Side-chain replacements in a minibinder against a Rufibacter phage ABA sandwich domain

The target is a phage ABA sandwich domain-containing protein from Rufibacter, possibly represented here by a single domain. Its site combines strands rich in aromatic and acidic residues with adjoining loops.

Target sequence: MMAFEFFLGGYGRSNFWVRLQDGYLHCAEGMGPYVEQEKTVSITDRPVWQNLVVFLENCRWKKKYVEMICDGTQWELNWQTPQQKLKSYGSNHYPADFDQFLILLNACLLEAGFTINQ

Starting binder, a helical protein of 65 residues: SLLEEFLDLKRIFGKAAVRRAPREEIKKITEKILSVLEKMRKAGIITEKEEKAYKEKLEALAFYS

All structures and binding changes are computed predictions, not laboratory measurements. Each round modifies the best design so far, called the parent, and its replacements are kept only if the variant ranks higher.

The first round, E4Q with F6M, ranks far below the starting design. In the parent, binder Glu4 forms a salt bridge with target Lys64 and touches Met68, while binder Phe6 rests against target Cys70. The variant cannot be placed reliably, and neither replacement can be singled out.

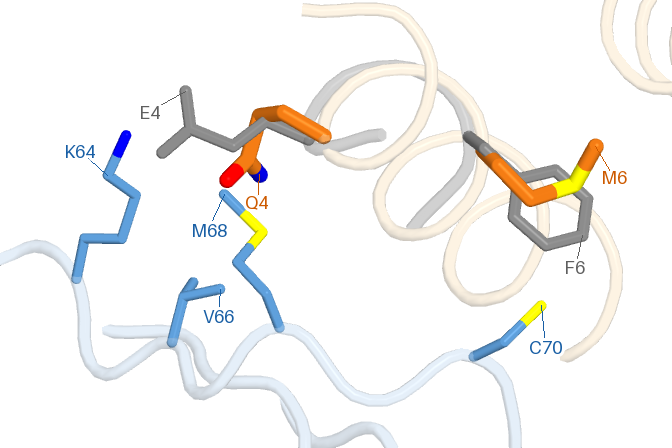
E4Q and F6M near target Lys64, Met68 and Cys70, with old side chains gray, new ones orange and target residues blue. The close-ups each come from a single predicted structure, whose polar contacts are dashed; some don't hold up in repeat predictions, and the text doesn't count them.

E4I with K10E gives a poorer predicted binder, of uncertain placement. Binder Lys10 ordinarily lies against target Tyr11 and Gln74 and hydrogen-bonds to the Cys70 backbone. Glutamate cannot donate that bond and may be repelled by target Asp71, although the binder's Glu4 salt bridge is also removed.

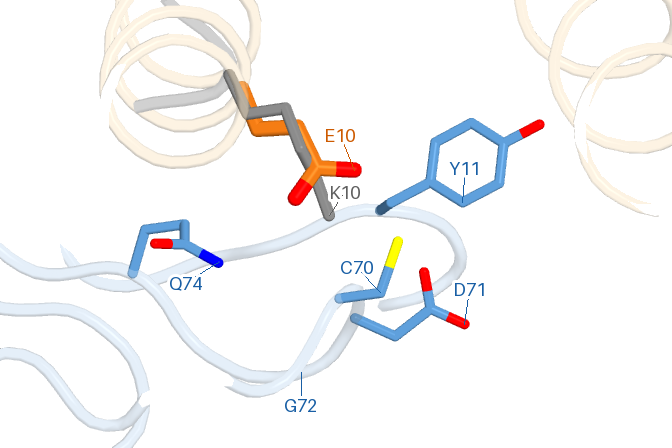
K10E beside target Tyr11, Cys70, Asp71 and Gln74.

With A17L and R20Q, predicted binding is improved, and the variant becomes the parent. Binder Ala17 only grazes target Val35, whereas leucine reaches Gly32. Binder Gln20 keeps arginine's contact with target Val35 but gives up the Glu38 salt bridge. Added nonpolar contact may outweigh that loss.

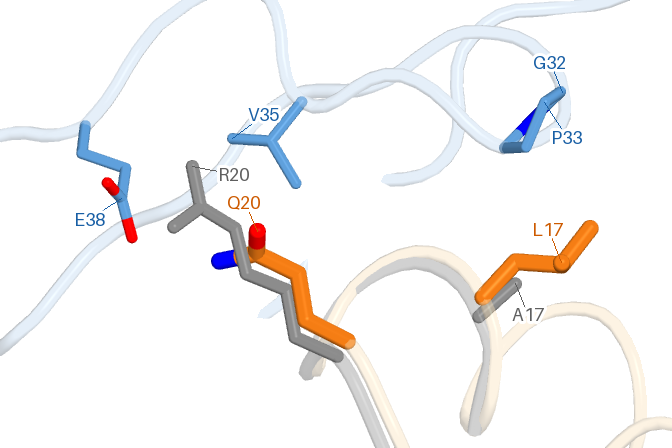
A17L and R20Q near target Gly32, Val35 and Glu38.

The combination L3Y, E4D, L7K and R11K scores far below the parent. Binder Leu3, Glu4 and Leu7 normally gather around target Met68, while binder Arg11 meets target Phe7, Gln74 and Tyr89 and pairs with Glu76. No dependable complex emerges, perhaps because lysine supplies neither leucine's nonpolar tip nor arginine's broad, flat head.

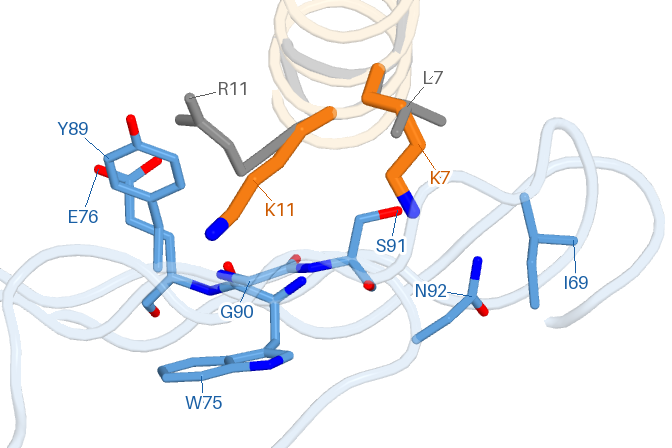
L7K and R11K overlaid on the parent's pose, near target Glu76, Tyr89 and Ser91.

Together, F6W, L7I, R11F and L61A are expected to hurt greatly, and they leave the binding mode unresolved. Phenylalanine cannot reproduce the salt bridge from binder Arg11 to target Glu76, and alanine is probably too short to reach target Tyr11 as binder Leu61 does. The changes beside target Cys70 may also contribute.

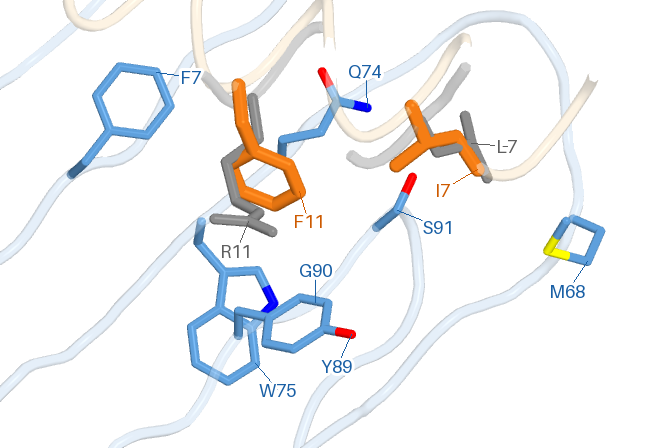
R11F and L7I among target Phe7, Met68, Gln74 and Tyr89.

Predicted binding is sharply reduced by K10L with L17V. Binder Leu10 loses the hydrogen bond to target Cys70 and only brushes Tyr11, Asp71 and Gln74, and binder Tyr54 loses its bond to target Asp71. Binder residue 17 shifts from target Gly32 to Pro33. A loosened hold on the target's Cys70 loop is a plausible cause.

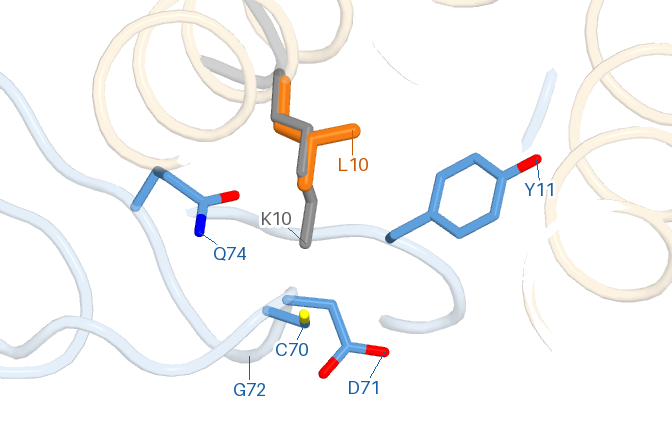
K10L beside target Tyr11, Cys70, Asp71 and Gln74.

F13Y, G14L, K57E and Y64L leave predicted binding essentially unchanged. Binder Leu14 reaches target Phe7, Gly10 and Tyr11, where glycine offered little, but binder Val18 loses target Glu29. Binder residues 13 and 57 still meet target Tyr11, and residue 64 still lacks a steady partner. The added contact brings no net gain.

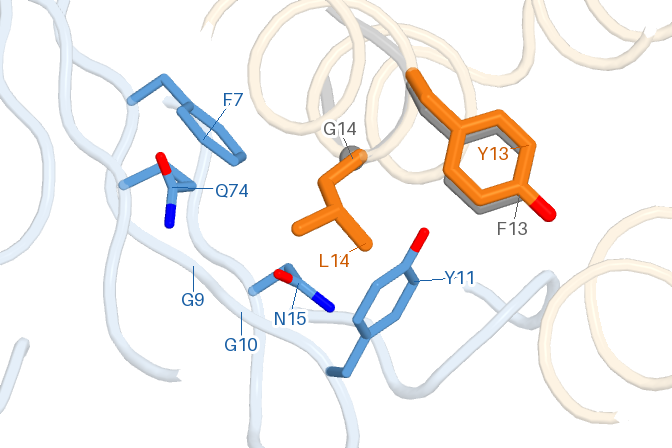
G14L and F13Y near target Phe7, Gly10 and Tyr11.

R11Y with R19Y makes a much poorer predicted binder, whose position on the target is doubtful. The parent's Arg11 pairs with target Glu76, and its Arg19 lies against target Trp17. Tyrosine might seem suited to this aromatic surface, but it lacks the charge that probably complements the acidic residues there.

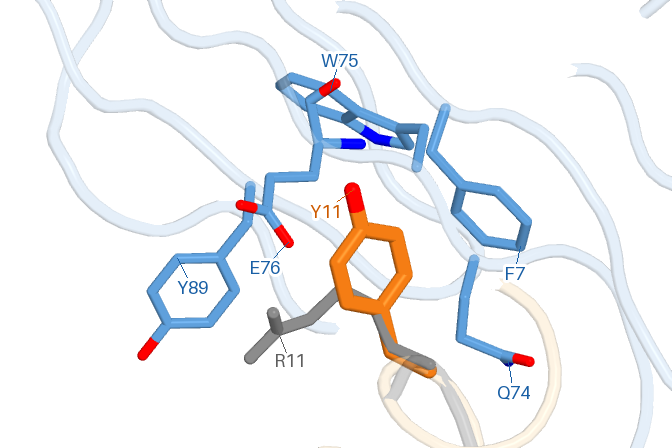
R11Y superimposed on the parent's pose, near target Phe7, Glu76 and Tyr89.

F6Y with Y54R ranks higher, and both replacements are carried forward. Each position keeps its contact with target Cys70, while binder Arg54 turns a hydrogen bond with target Asp71 into a salt bridge. The charge pairing is a likely explanation, though a contribution from binder Tyr6 cannot be excluded.

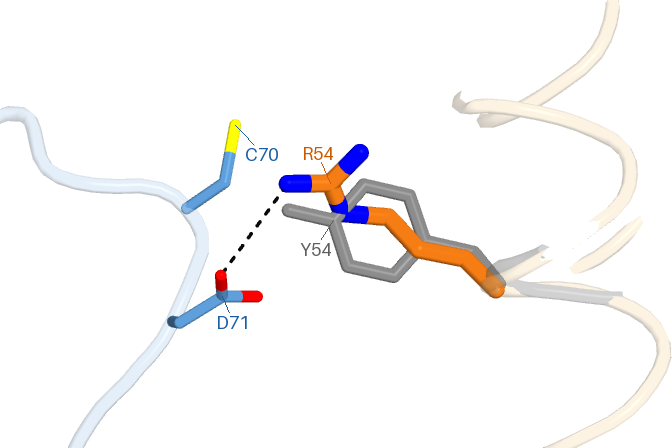
Y54R beside target Cys70 and Asp71.

The pair L3R and K15W scores far below this new parent. Binder Lys15 bridges target Glu5 and Glu76. Tryptophan touches both, along with Phe7 and Trp17, and hydrogen-bonds to Glu76, yet forms neither salt bridge. Binder Arg3 keeps target Met68 but loses Cys70. Broader contact apparently fails to offset these losses.

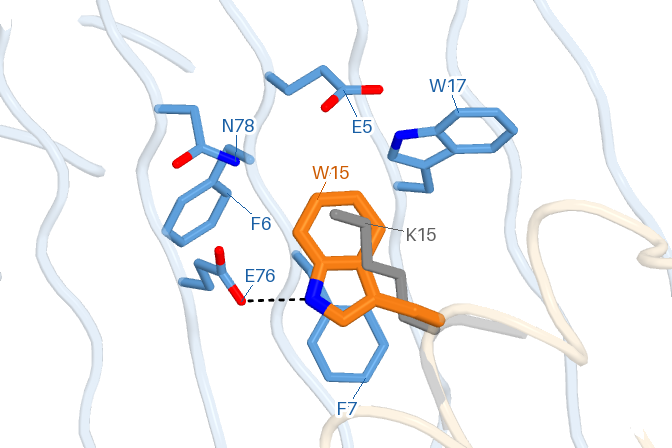
K15W among target Glu5, Phe7, Trp17 and Glu76.

L7A and R54I together reduce predicted binding. Binder Ala7 loses target Cys70 and scarcely reaches Ser91, and binder Ile54 leaves both Cys70 and Asp71. Binder Leu58 takes over from Leu61 against target Tyr11. The decline probably reflects both helices releasing the same target loop.

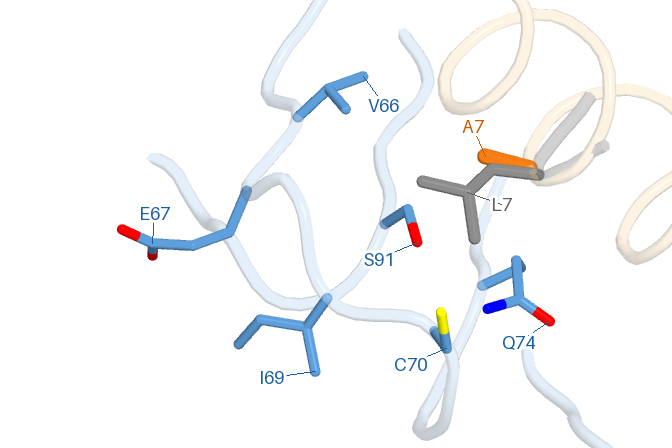
L7A near target Cys70, Gln74 and Ser91.

A variant with E4I and L17N ranks about level with the parent. Binder Ile4 touches target Met68 as glutamate does, Asn17 settles against target Gly32, and binder Phe63 gains target Pro33. This tolerance of E4I points to K10E as the liability in the second round, although the parent has since changed.

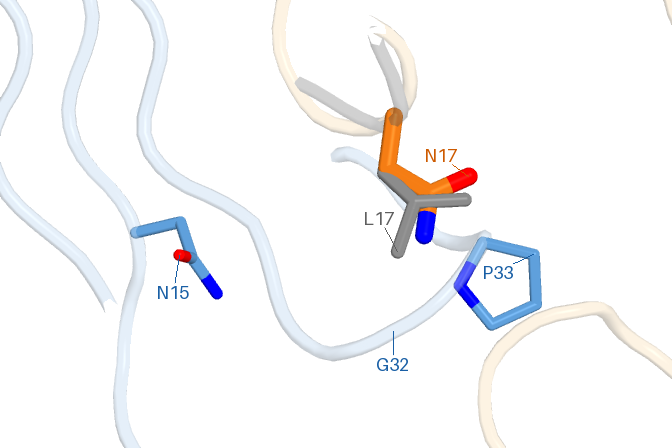
L17N near target Asn15, Gly32 and Pro33.

L3V, L7F, R11T and R54M jointly rank far lower. Binder Thr11 retains only target Phe7, losing Gln74, Tyr89 and the Glu76 salt bridge, and binder Met54 cannot pair with target Asp71. Binder residues 3 and 7 both leave target Cys70, the latter now meeting Val66 and Gln74. Gains elsewhere, including a bridge from binder Lys57 to Asp71, seem insufficient to compensate.

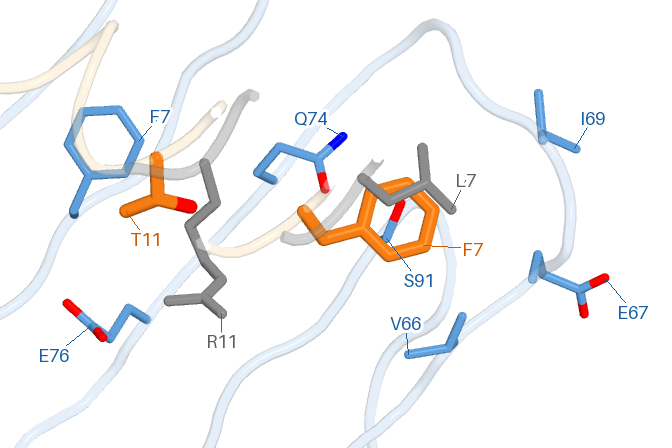
L7F and R11T among target Phe7, Val66, Gln74 and Glu76.

Predicted binding holds roughly steady with L7I and R54K. Binder Ile7 trades target Cys70 and Ser91 for Met68, and binder Lys54 only skims Cys70 and Asp71. Binder Gln20 gains a hydrogen bond to target Glu38, while Lys10 loses target Gln74. The salt bridge at binder position 54 thus appears dispensable in this setting.

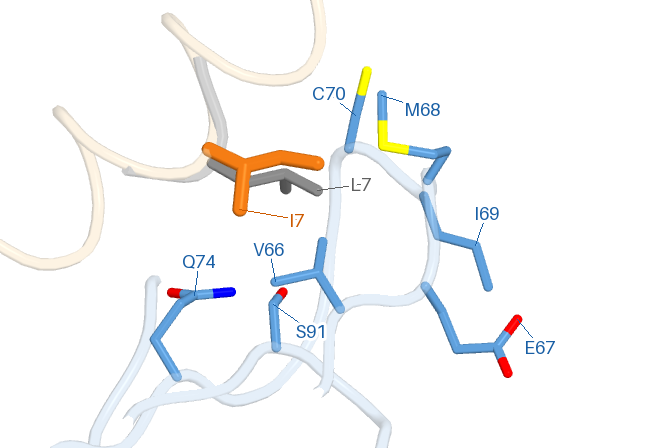
L7I near target Met68, Cys70 and Ser91.

L7E with K15T is expected to hurt severely, and yields no trustworthy arrangement of the chains. Threonine removes the binder charge that pairs with target Glu5 and Glu76, and glutamate puts an acid where leucine meets target Cys70 and Ser91. Either could be costly against an already acidic surface.

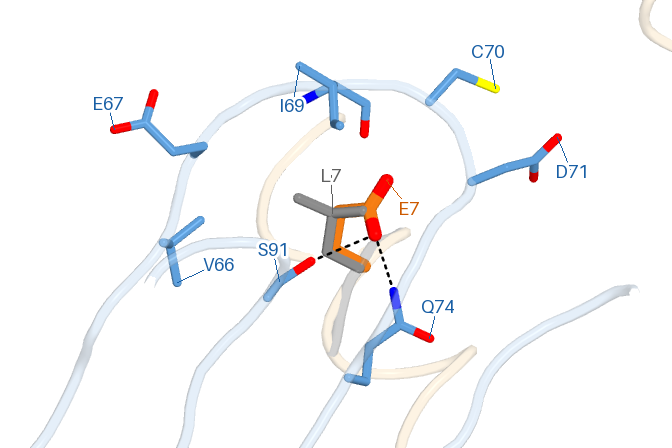
L7E near target Cys70, Asp71 and Ser91.

R41K and L58K produce a far poorer predicted binder. Neither lysine contacts the target steadily, and the parent's Leu58 only grazes target Tyr11. Yet the binder shifts: its Phe13 gains target Gly32 and its Leu17 gains Trp17, while its Leu7 loses Cys70 and Ser91 and its Arg11 loses Phe7. Contacts at the replaced positions do not explain this movement.

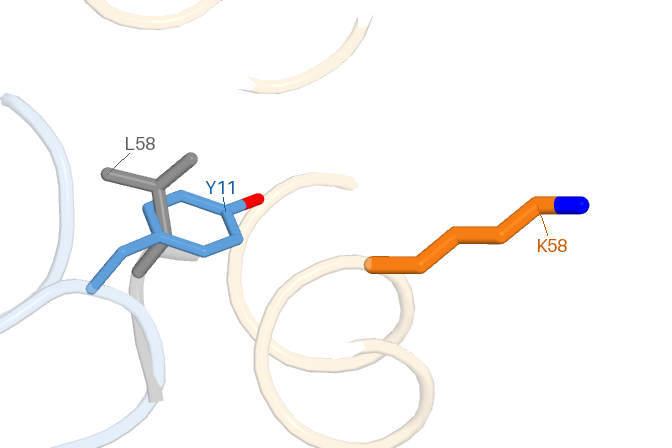
L58K beside target Tyr11, with the parent overlaid on the new pose.

The set T30I, L58V, E59K and S65N scores above the parent and succeeds it. Binder Val58 sits against target Tyr11 more fully than leucine did, and binder Phe63 gains target Pro33 and Tyr34. These nonpolar contacts may explain the improvement, although the other three new residues, which have no steady target partner, could act indirectly.

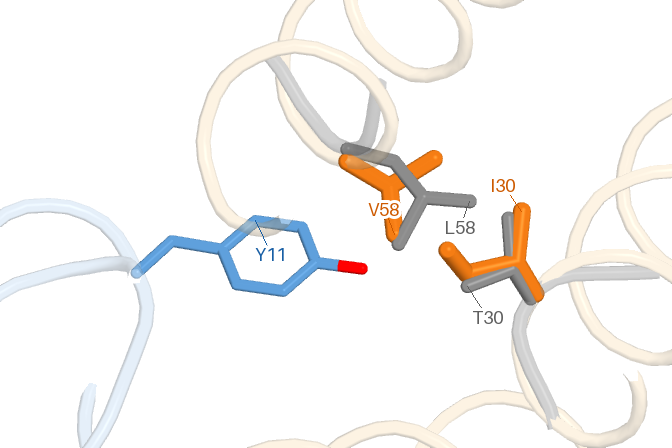
L58V and T30I, shown with target Tyr11.

With L7Y, K15E, L17Q and F63Y, predicted binding is greatly reduced and the binder's placement is unreliable. Charge reversal at binder position 15 would confront target Glu5 and Glu76 with another acid, and tyrosine may crowd leucine's place beside target Cys70. The changes near target Gly32 and Pro33 cannot be judged separately.

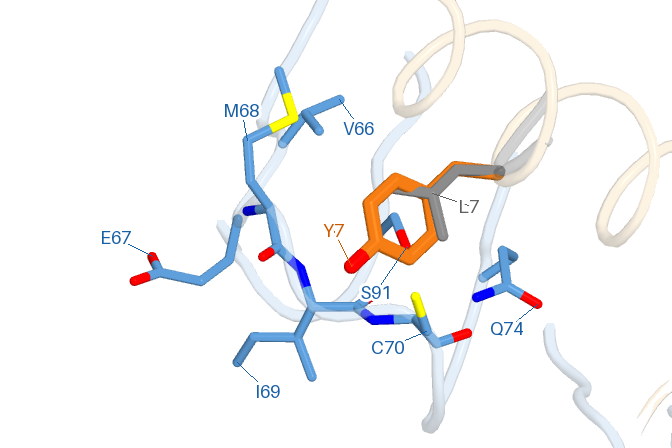
L7Y overlaid on the parent's pose, near target Met68, Cys70 and Ser91.

The best design overall comes from round seventeen and carries F6Y, A17L, R20Q, T30I, Y54R, L58V, E59K and S65N. It ranks far above the start, with a confidently predicted interface.

Final sequence: SLLEEYLDLKRIFGKALVRQAPREEIKKIIEKILSVLEKMRKAGIITEKEEKARKEKVKALAFYN

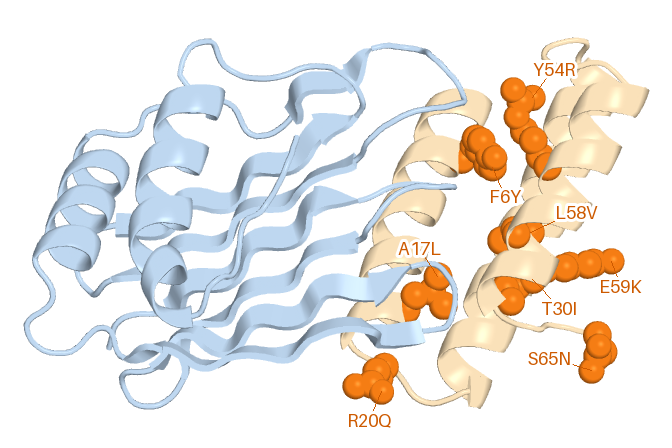
The final complex, with the target pale blue, the binder pale orange and side chains that differ from the start as orange spheres.

Because replacements always come in groups, preferences at single positions remain inferences. The predictions favor a first binder helix with three positive side chains: Lys10 for the backbone of target Cys70, Arg11 for target Glu76 and its aromatic neighbors, and Lys15 for target Glu5 and Glu76. Around them, the binder offers leucine at position 3 and leucine or isoleucine at position 7 to the target's Met68 and Cys70 loop, and its Val18 covers target Phe7 and Trp17.

The favored binder also sets Tyr6 and Arg54 against target Cys70, with the arginine paired to Asp71, and uses nonpolar Val58 and Leu61 for target Tyr11 and Phe63 for target Pro33 and Tyr34. Binder positions 4 and 17 appear more permissive. The predictions disfavor removing or reversing the positive charges at binder positions 10, 11 and 15, placing a charged, aromatic or very small residue at position 7, and introducing lysine at position 58.